A methionine midway along a long helix, with leucine and alanine nearby, marks the site examined here on nucleoid-associated protein IPK74_07910, a bacterial target. A 93-residue minibinder was modelled with its three strands against this surface. All structures and binding outcomes below were computed, not measured.

Target sequence: MPDIDLAELMRQAQQMQETMTMLQRALEQVTVEGSSGAGMVKVKATGGQRIVGIEIDPAALQEDRDMVQDLIVAAVNNALDRAREVAQERMSSMMPPGMLPPGMIPGL

Starting binder, the first running best: MITRRDKERLREIVEEWLRELGLDRRFEVLVNAYRAGSGEVVALIVIVDVRGRRPDDPGMIMIRVEGDDLEEVVRKLRRQKRRELREIRRLAR

Backbone model:
């Protein structure tokens, strides 16, 4: 085997770290929207999976409390699922095929 | 070796595109660039919408450009300007 240059391996690791940090920062600035009840509840989440807003159509408030709570939970989960999907898609598009194994980017 | 000034040059190219569209306050440009183990220069550029969102659009444009040196990367980046302007306009609608 050719000798492994430790300094080169460390440089490549640093380049990967810098790329990951850049992408994480970009994703924290991106929002996605999830919804439930045919749009009666809409939730916005960041690509970093933080909820930043909830909008409830007044029509949803005509339902009983348990129904409204279920709609909110569904919209939140939908928004978080979309945030995760966007993060995964964007991360994989920045990496050459085969360089980004599944789950390599923590929290995404 | 790719320096901070080299990265700033790449950023400035894209920021000028945003200024031409009047969108420099709407989007942020993030840049990384490095020389890969293959010897090629890789530039990774992300244009992020920091304000408005479309419900089904994450508000991000991602650009990857590779070349033998920084000048080739810059030339390739400039060559795809028209494509990227179209994407920026789409996000800004």

In trial 1, Y34H was predicted to weaken binding. Binder Tyr34, on the first strand, had rested against target Gln15. The smaller, more polar histidine may have covered that glutamine less well, although the variant could not be placed reliably.

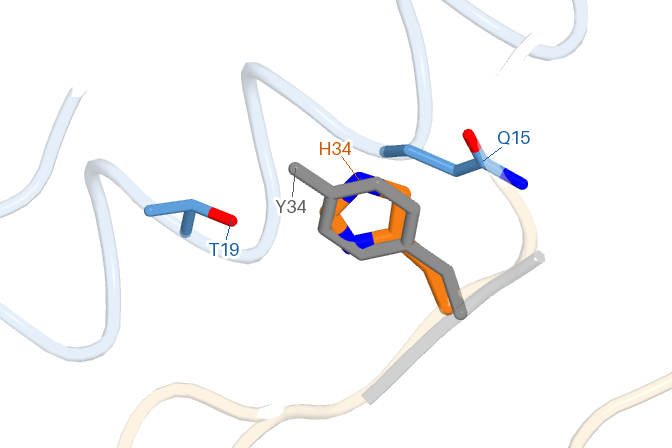
Y34H near target Gln15 and Thr19, with the old side chain gray, the new one orange and target residues blue. In every panel, a dashed line is a polar contact in that particular model; the description keeps to bonds found in a majority of the models.

Trial 2, E28T/N32F/V46K/M60F, was strongly disfavored by the calculation. On the binder's strands, Glu28 and Asn32 had hydrogen-bonded to target Gln29 and Thr19, while Val46 and Met60 faced the hydrophobic patch around target Ala26. No dependable complex emerged. Lost hydrogen bonds, a buried lysine or crowding by the rings could each have contributed.

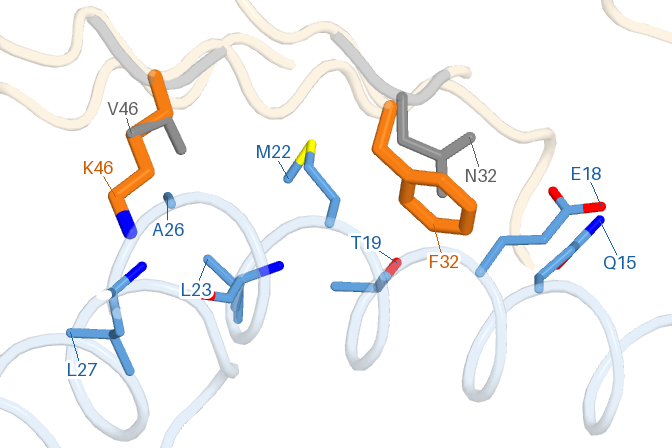
N32F and V46K, laid onto the earlier pose, near target Thr19, Met22, Leu23 and Ala26.

The mutations of trial 3, L30D/I45F/V48H/P55Y, were expected to hurt. Binder Leu30 had covered target Met22, Arg25 and Ala26, and binder Val48 had met Ala26 and Gln29. Binder Ile45 had grazed target Met94, and loop residue Pro55 had touched target Glu33. Aspartate on a nonpolar patch was a plausible liability, but the binding mode was uncertain and no mutation was isolated.

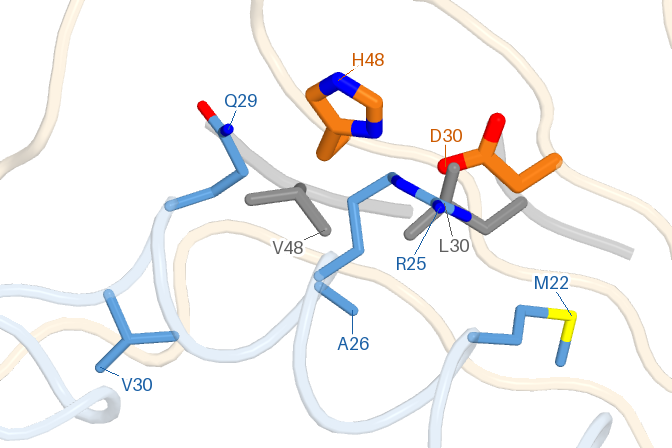
L30D and V48H near target Met22, Arg25, Ala26 and Gln29.

M60K alone, in trial 4, was predicted to weaken binding greatly. Binder Met60, on the third strand, had nestled among target Ala26, Leu27, Val30 and Arg90. The variant had no trustworthy placement, but lysine would presumably have buried a positive charge among hydrophobic groups and beside an arginine.

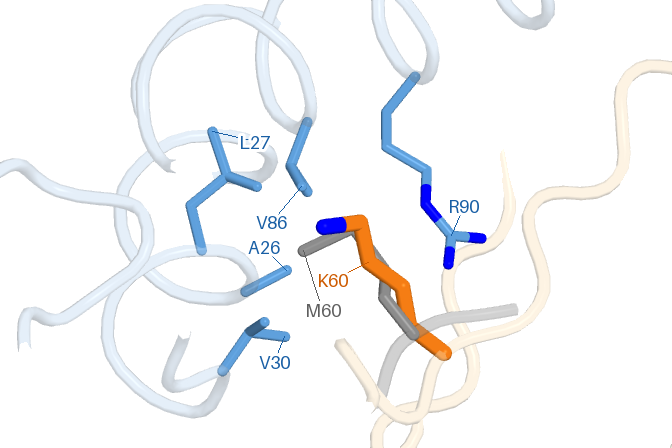
M60K near target Ala26, Leu27, Val30 and Arg90.

The calculation disfavored L44I/R64I in trial 5. Binder Leu44, on the second strand, had contacted target Thr19 and Met94. Binder Arg64, on the third, had hydrogen-bonded to the Met94 backbone and leaned on target Pro96. An isoleucine side chain cannot donate that bond, a possible cause, though the complex was too uncertain to confirm it.

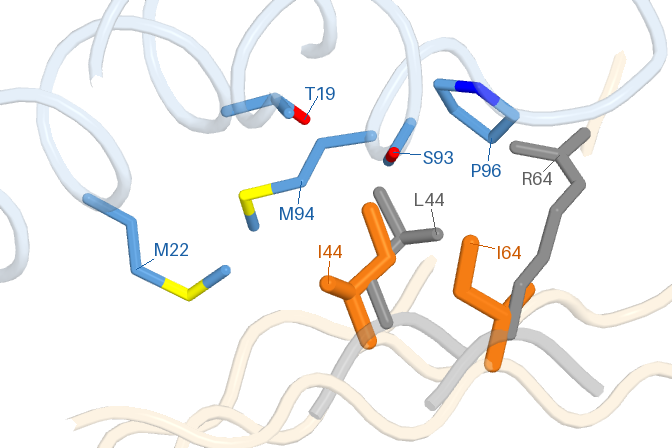
L44I and R64I near target Thr19, Met94 and Pro96.

Trial 6 introduced E28R/N32D/V48R/P58R, which was expected to hurt severely. It changed the binder's hydrogen-bond partners for target Gln29 and Thr19, its valine beside target Ala26, and a loop proline against target Val30 and Arg90. No reliable arrangement was found. The added arginines may have been repelled by target Arg25 and Arg90.

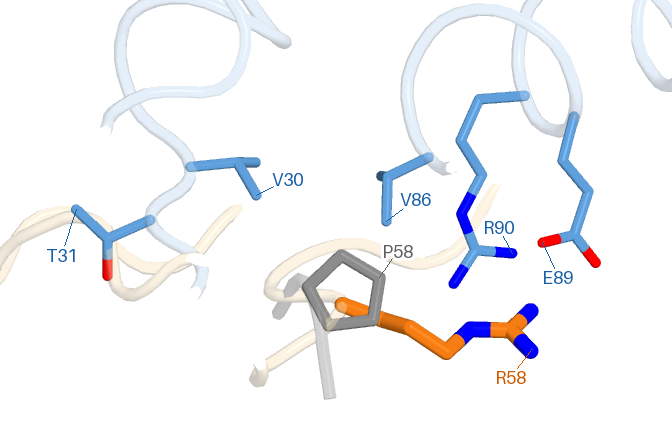
P58R, laid onto the earlier pose, near target Val30, Val86 and Arg90.

In trial 7, R64Y was disfavored by the calculation. A rigid tyrosine might have been unable to reproduce the binder arginine's hydrogen bond to the target Met94 backbone while also fitting against Pro96. Its actual placement remained unresolved.

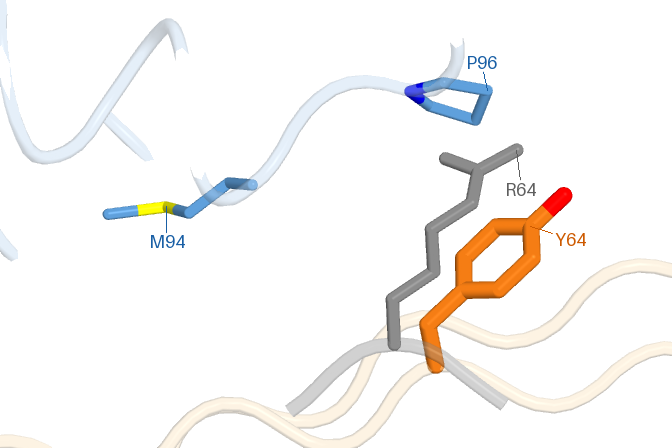
R64Y near target Met94 and Pro96.

D49N/M60I, in trial 8, was predicted to leave binding about the same. Binder position 49 only brushed target Gln29 in either form. Binder Ile60 kept target Val30 but gave up Ala26, Leu27 and Arg90, while binder Val46 closed onto Ala26. A shorter hydrophobe thus seemed tolerable at position 60. The starting design remained the running best.

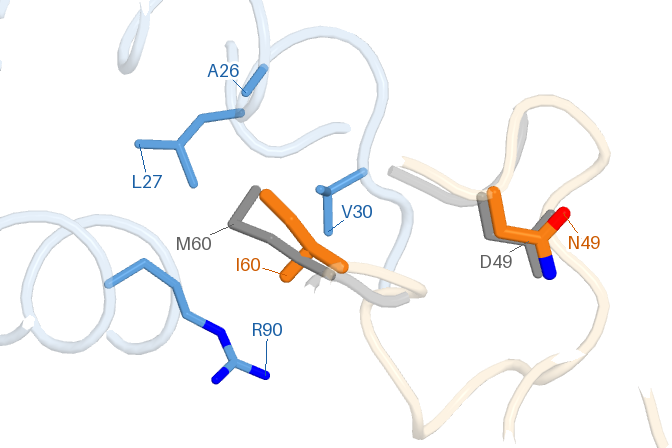
M60I and D49N, with target Ala26, Leu27, Val30 and Arg90.

Trial 9 tested G37L, which was predicted to strengthen binding. The binder's loop glycine had scarcely reached target Glu8 and Gln12, whereas leucine lay against both and against target Leu100. Binder Asn32 also gained a hydrogen bond to the target Gln15 backbone. Leucine probably buried surface that glycine had left open, and this variant became the running best.

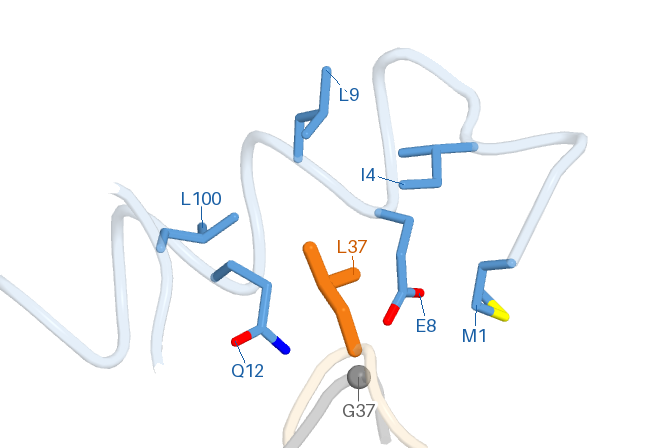
G37L near target Glu8, Leu9, Gln12 and Leu100.

N32S/V46A was expected to hurt in trial 10. Binder Ser32 kept the hydrogen bond to target Thr19 and the contact with Met22, but lost the bond to the Gln15 backbone. Binder Ala46 no longer grazed target Leu23 or Met94, and binder Leu44, Pro58 and Met60 also lost contacts. Shortening both side chains apparently loosened the fit.

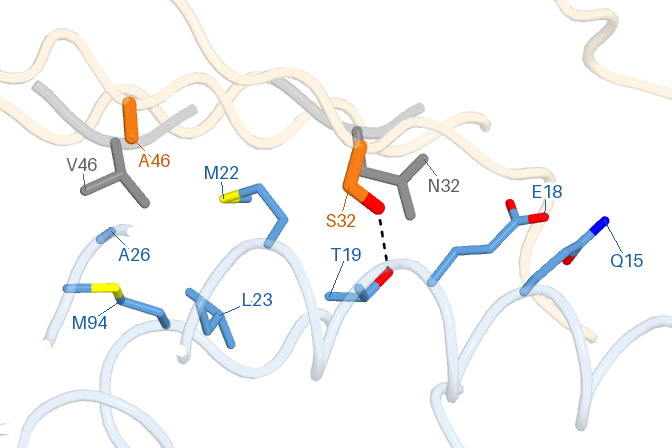
N32S and V46A near target Gln15, Thr19, Met22 and Leu23.

The calculation disfavored E28Q/R64M in trial 11. Binder Gln28 still hydrogen-bonded to target Gln29 but lacked the salt bridge that glutamate made with target Arg25 in the running best. Binder Met64 stayed against target Pro96 without bonding to the Met94 backbone. Either polar loss could have been responsible.

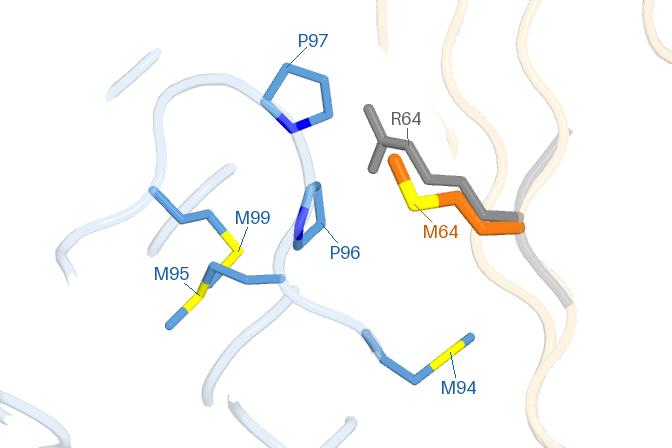
R64M near target Met94, Met95 and Pro96.

In trial 12, V46I/P58H was predicted to strengthen binding. Binder Val46 had only skimmed target Met22, Leu23, Ala26 and Met94, whereas isoleucine sat firmly against them. Binder His58 had less contact with target Arg90 than proline had. Fuller hydrophobic packing at position 46 was the likelier explanation, though it was not tested alone. Both mutations entered the running best.

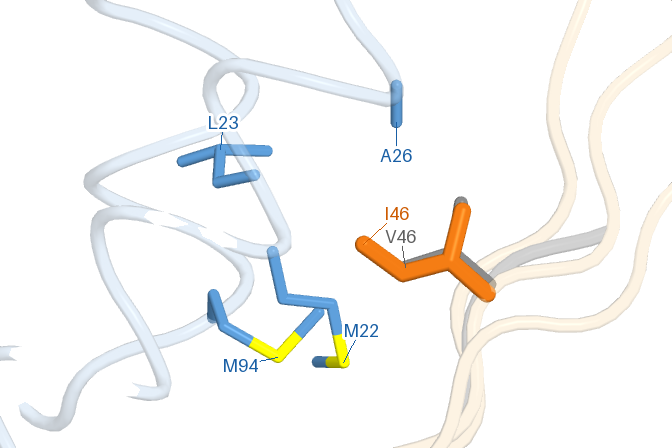
V46I near target Met22, Leu23, Ala26 and Met94.

Trial 13, L30Y/V48R, was predicted to weaken binding sharply. Binder Tyr30 retained leucine's contacts with target Met22, Arg25 and Ala26, and binder Arg48 reached Ala26 as well as Gln29. However, binder Glu28 lost its salt bridge to Arg25. Crowding or charge repulsion was possible, but the contacts did not fully explain so large an effect.

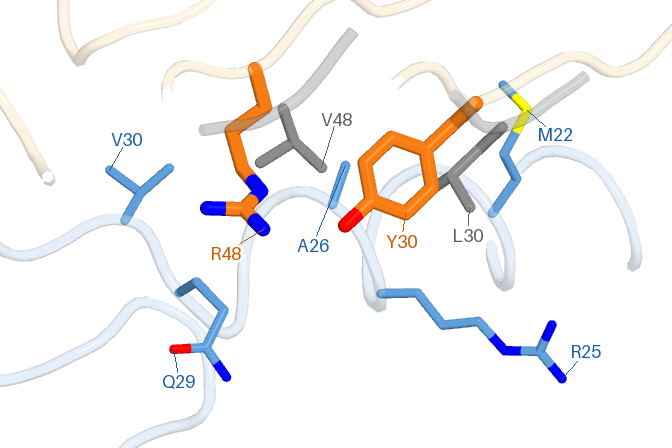
L30Y and V48R near target Met22, Arg25, Ala26 and Gln29.

P55I, in trial 14, was expected to make little difference. The binder loop exchanged proline's contact with target Glu33 for a glancing one with Thr31, while binder Tyr34 picked up target Met99. This peripheral position appeared tolerant, and the mutation was not retained.

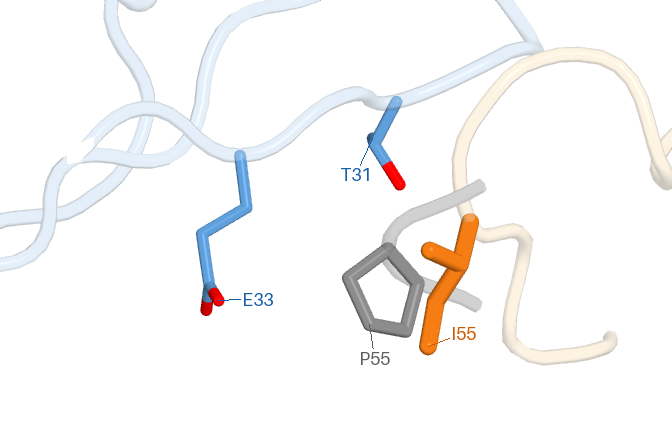
P55I near target Thr31 and Glu33.

The calculation favored L30M/G52D in trial 15. Binder Met30 covered target Met22, Arg25 and Ala26, as leucine had, and loop position 52 made no persistent contact before or after. Binder Pro55 gained target Val32, while binder Arg35 lost a backbone hydrogen bond to target Gln12. Methionine's flexibility may have eased the fit, but the contacts gave no clear reason. The pair joined the running best.

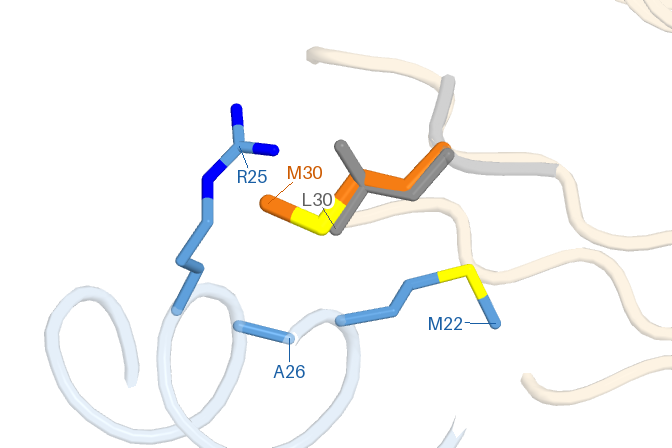
L30M near target Met22, Arg25 and Ala26.

In trial 16, L44A/H58P/M62T/E84R was expected to help. On the third strand, binder Thr62 preserved methionine's contacts with target Arg90 and Met94 and hydrogen-bonded to Ser93. The restored binder Pro58 settled against target Val30 and Val86, and binder Arg64 added packing against Met94. Binder Ala44 largely withdrew from target Thr19 and Met94, and helical position 84 stayed off the interface. Among the losses were the salt bridge from binder Lys7 to target Glu18 and the contact of binder Ile46 with Met94. Smaller side chains may have let the sheet seat differently, but no single mutation could be credited. All four were kept.

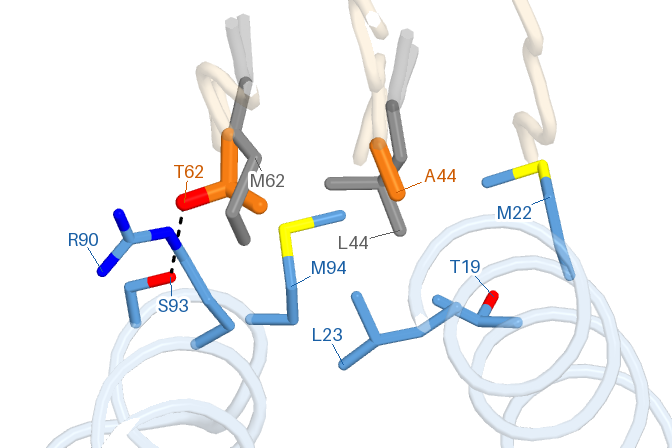
M62T and L44A near target Thr19, Arg90, Ser93 and Met94.

This variant was the overall best, with a confidently modelled interface and predicted binding far stronger than at the start. It carried L30M/G37L/L44A/V46I/G52D/M62T/E84R. In its model, binder Asp52 touched target Val30 and hydrogen-bonded to the Thr31 backbone.

Final binder: MITRRDKERLREIVEEWLRELGLDRRFEVMVNAYRALSGEVVAAIIIVDVRDRRPDDPGMITIRVEGDDLEEVVRKLRRQKRRRLREIRRLAR

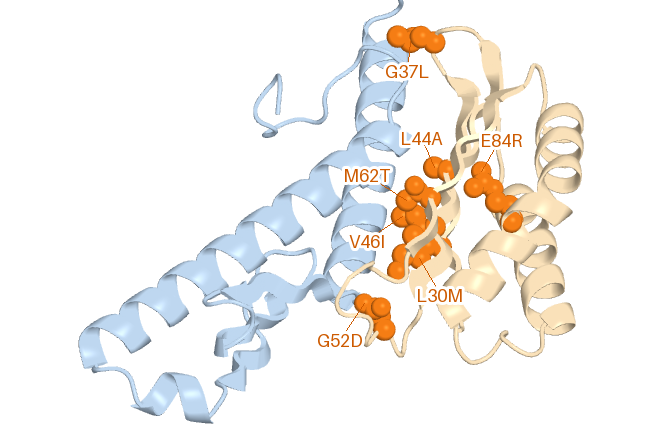
The final complex, with the target pale blue, the binder pale orange and side chains that differ from the start as orange spheres.

Overall, the predictions favored nonpolar side chains over target Met22, Leu23, Ala26, Leu27 and Val30: methionine at binder position 30, isoleucine at 46, and methionine or isoleucine at 60. Toward the start of the target helix, they favored binder Leu37 against Glu8 and Gln12, and binder Tyr34 against Gln15. Around this core, the preferred designs paired binder Glu28 with target Arg25 and Gln29, Asn32 with Gln15 and Thr19, Thr62 with Ser93, and Arg64 with the Met94 backbone. Support was most direct at binder positions 34, 37, 60 and 64, each of which was mutated alone. The calculations argued against lysine at 60, histidine at 34 and tyrosine at 64. Less directly, they argued against charged side chains at 30, 46 or 48, and against giving up the polar contacts that bordered the hydrophobic patch.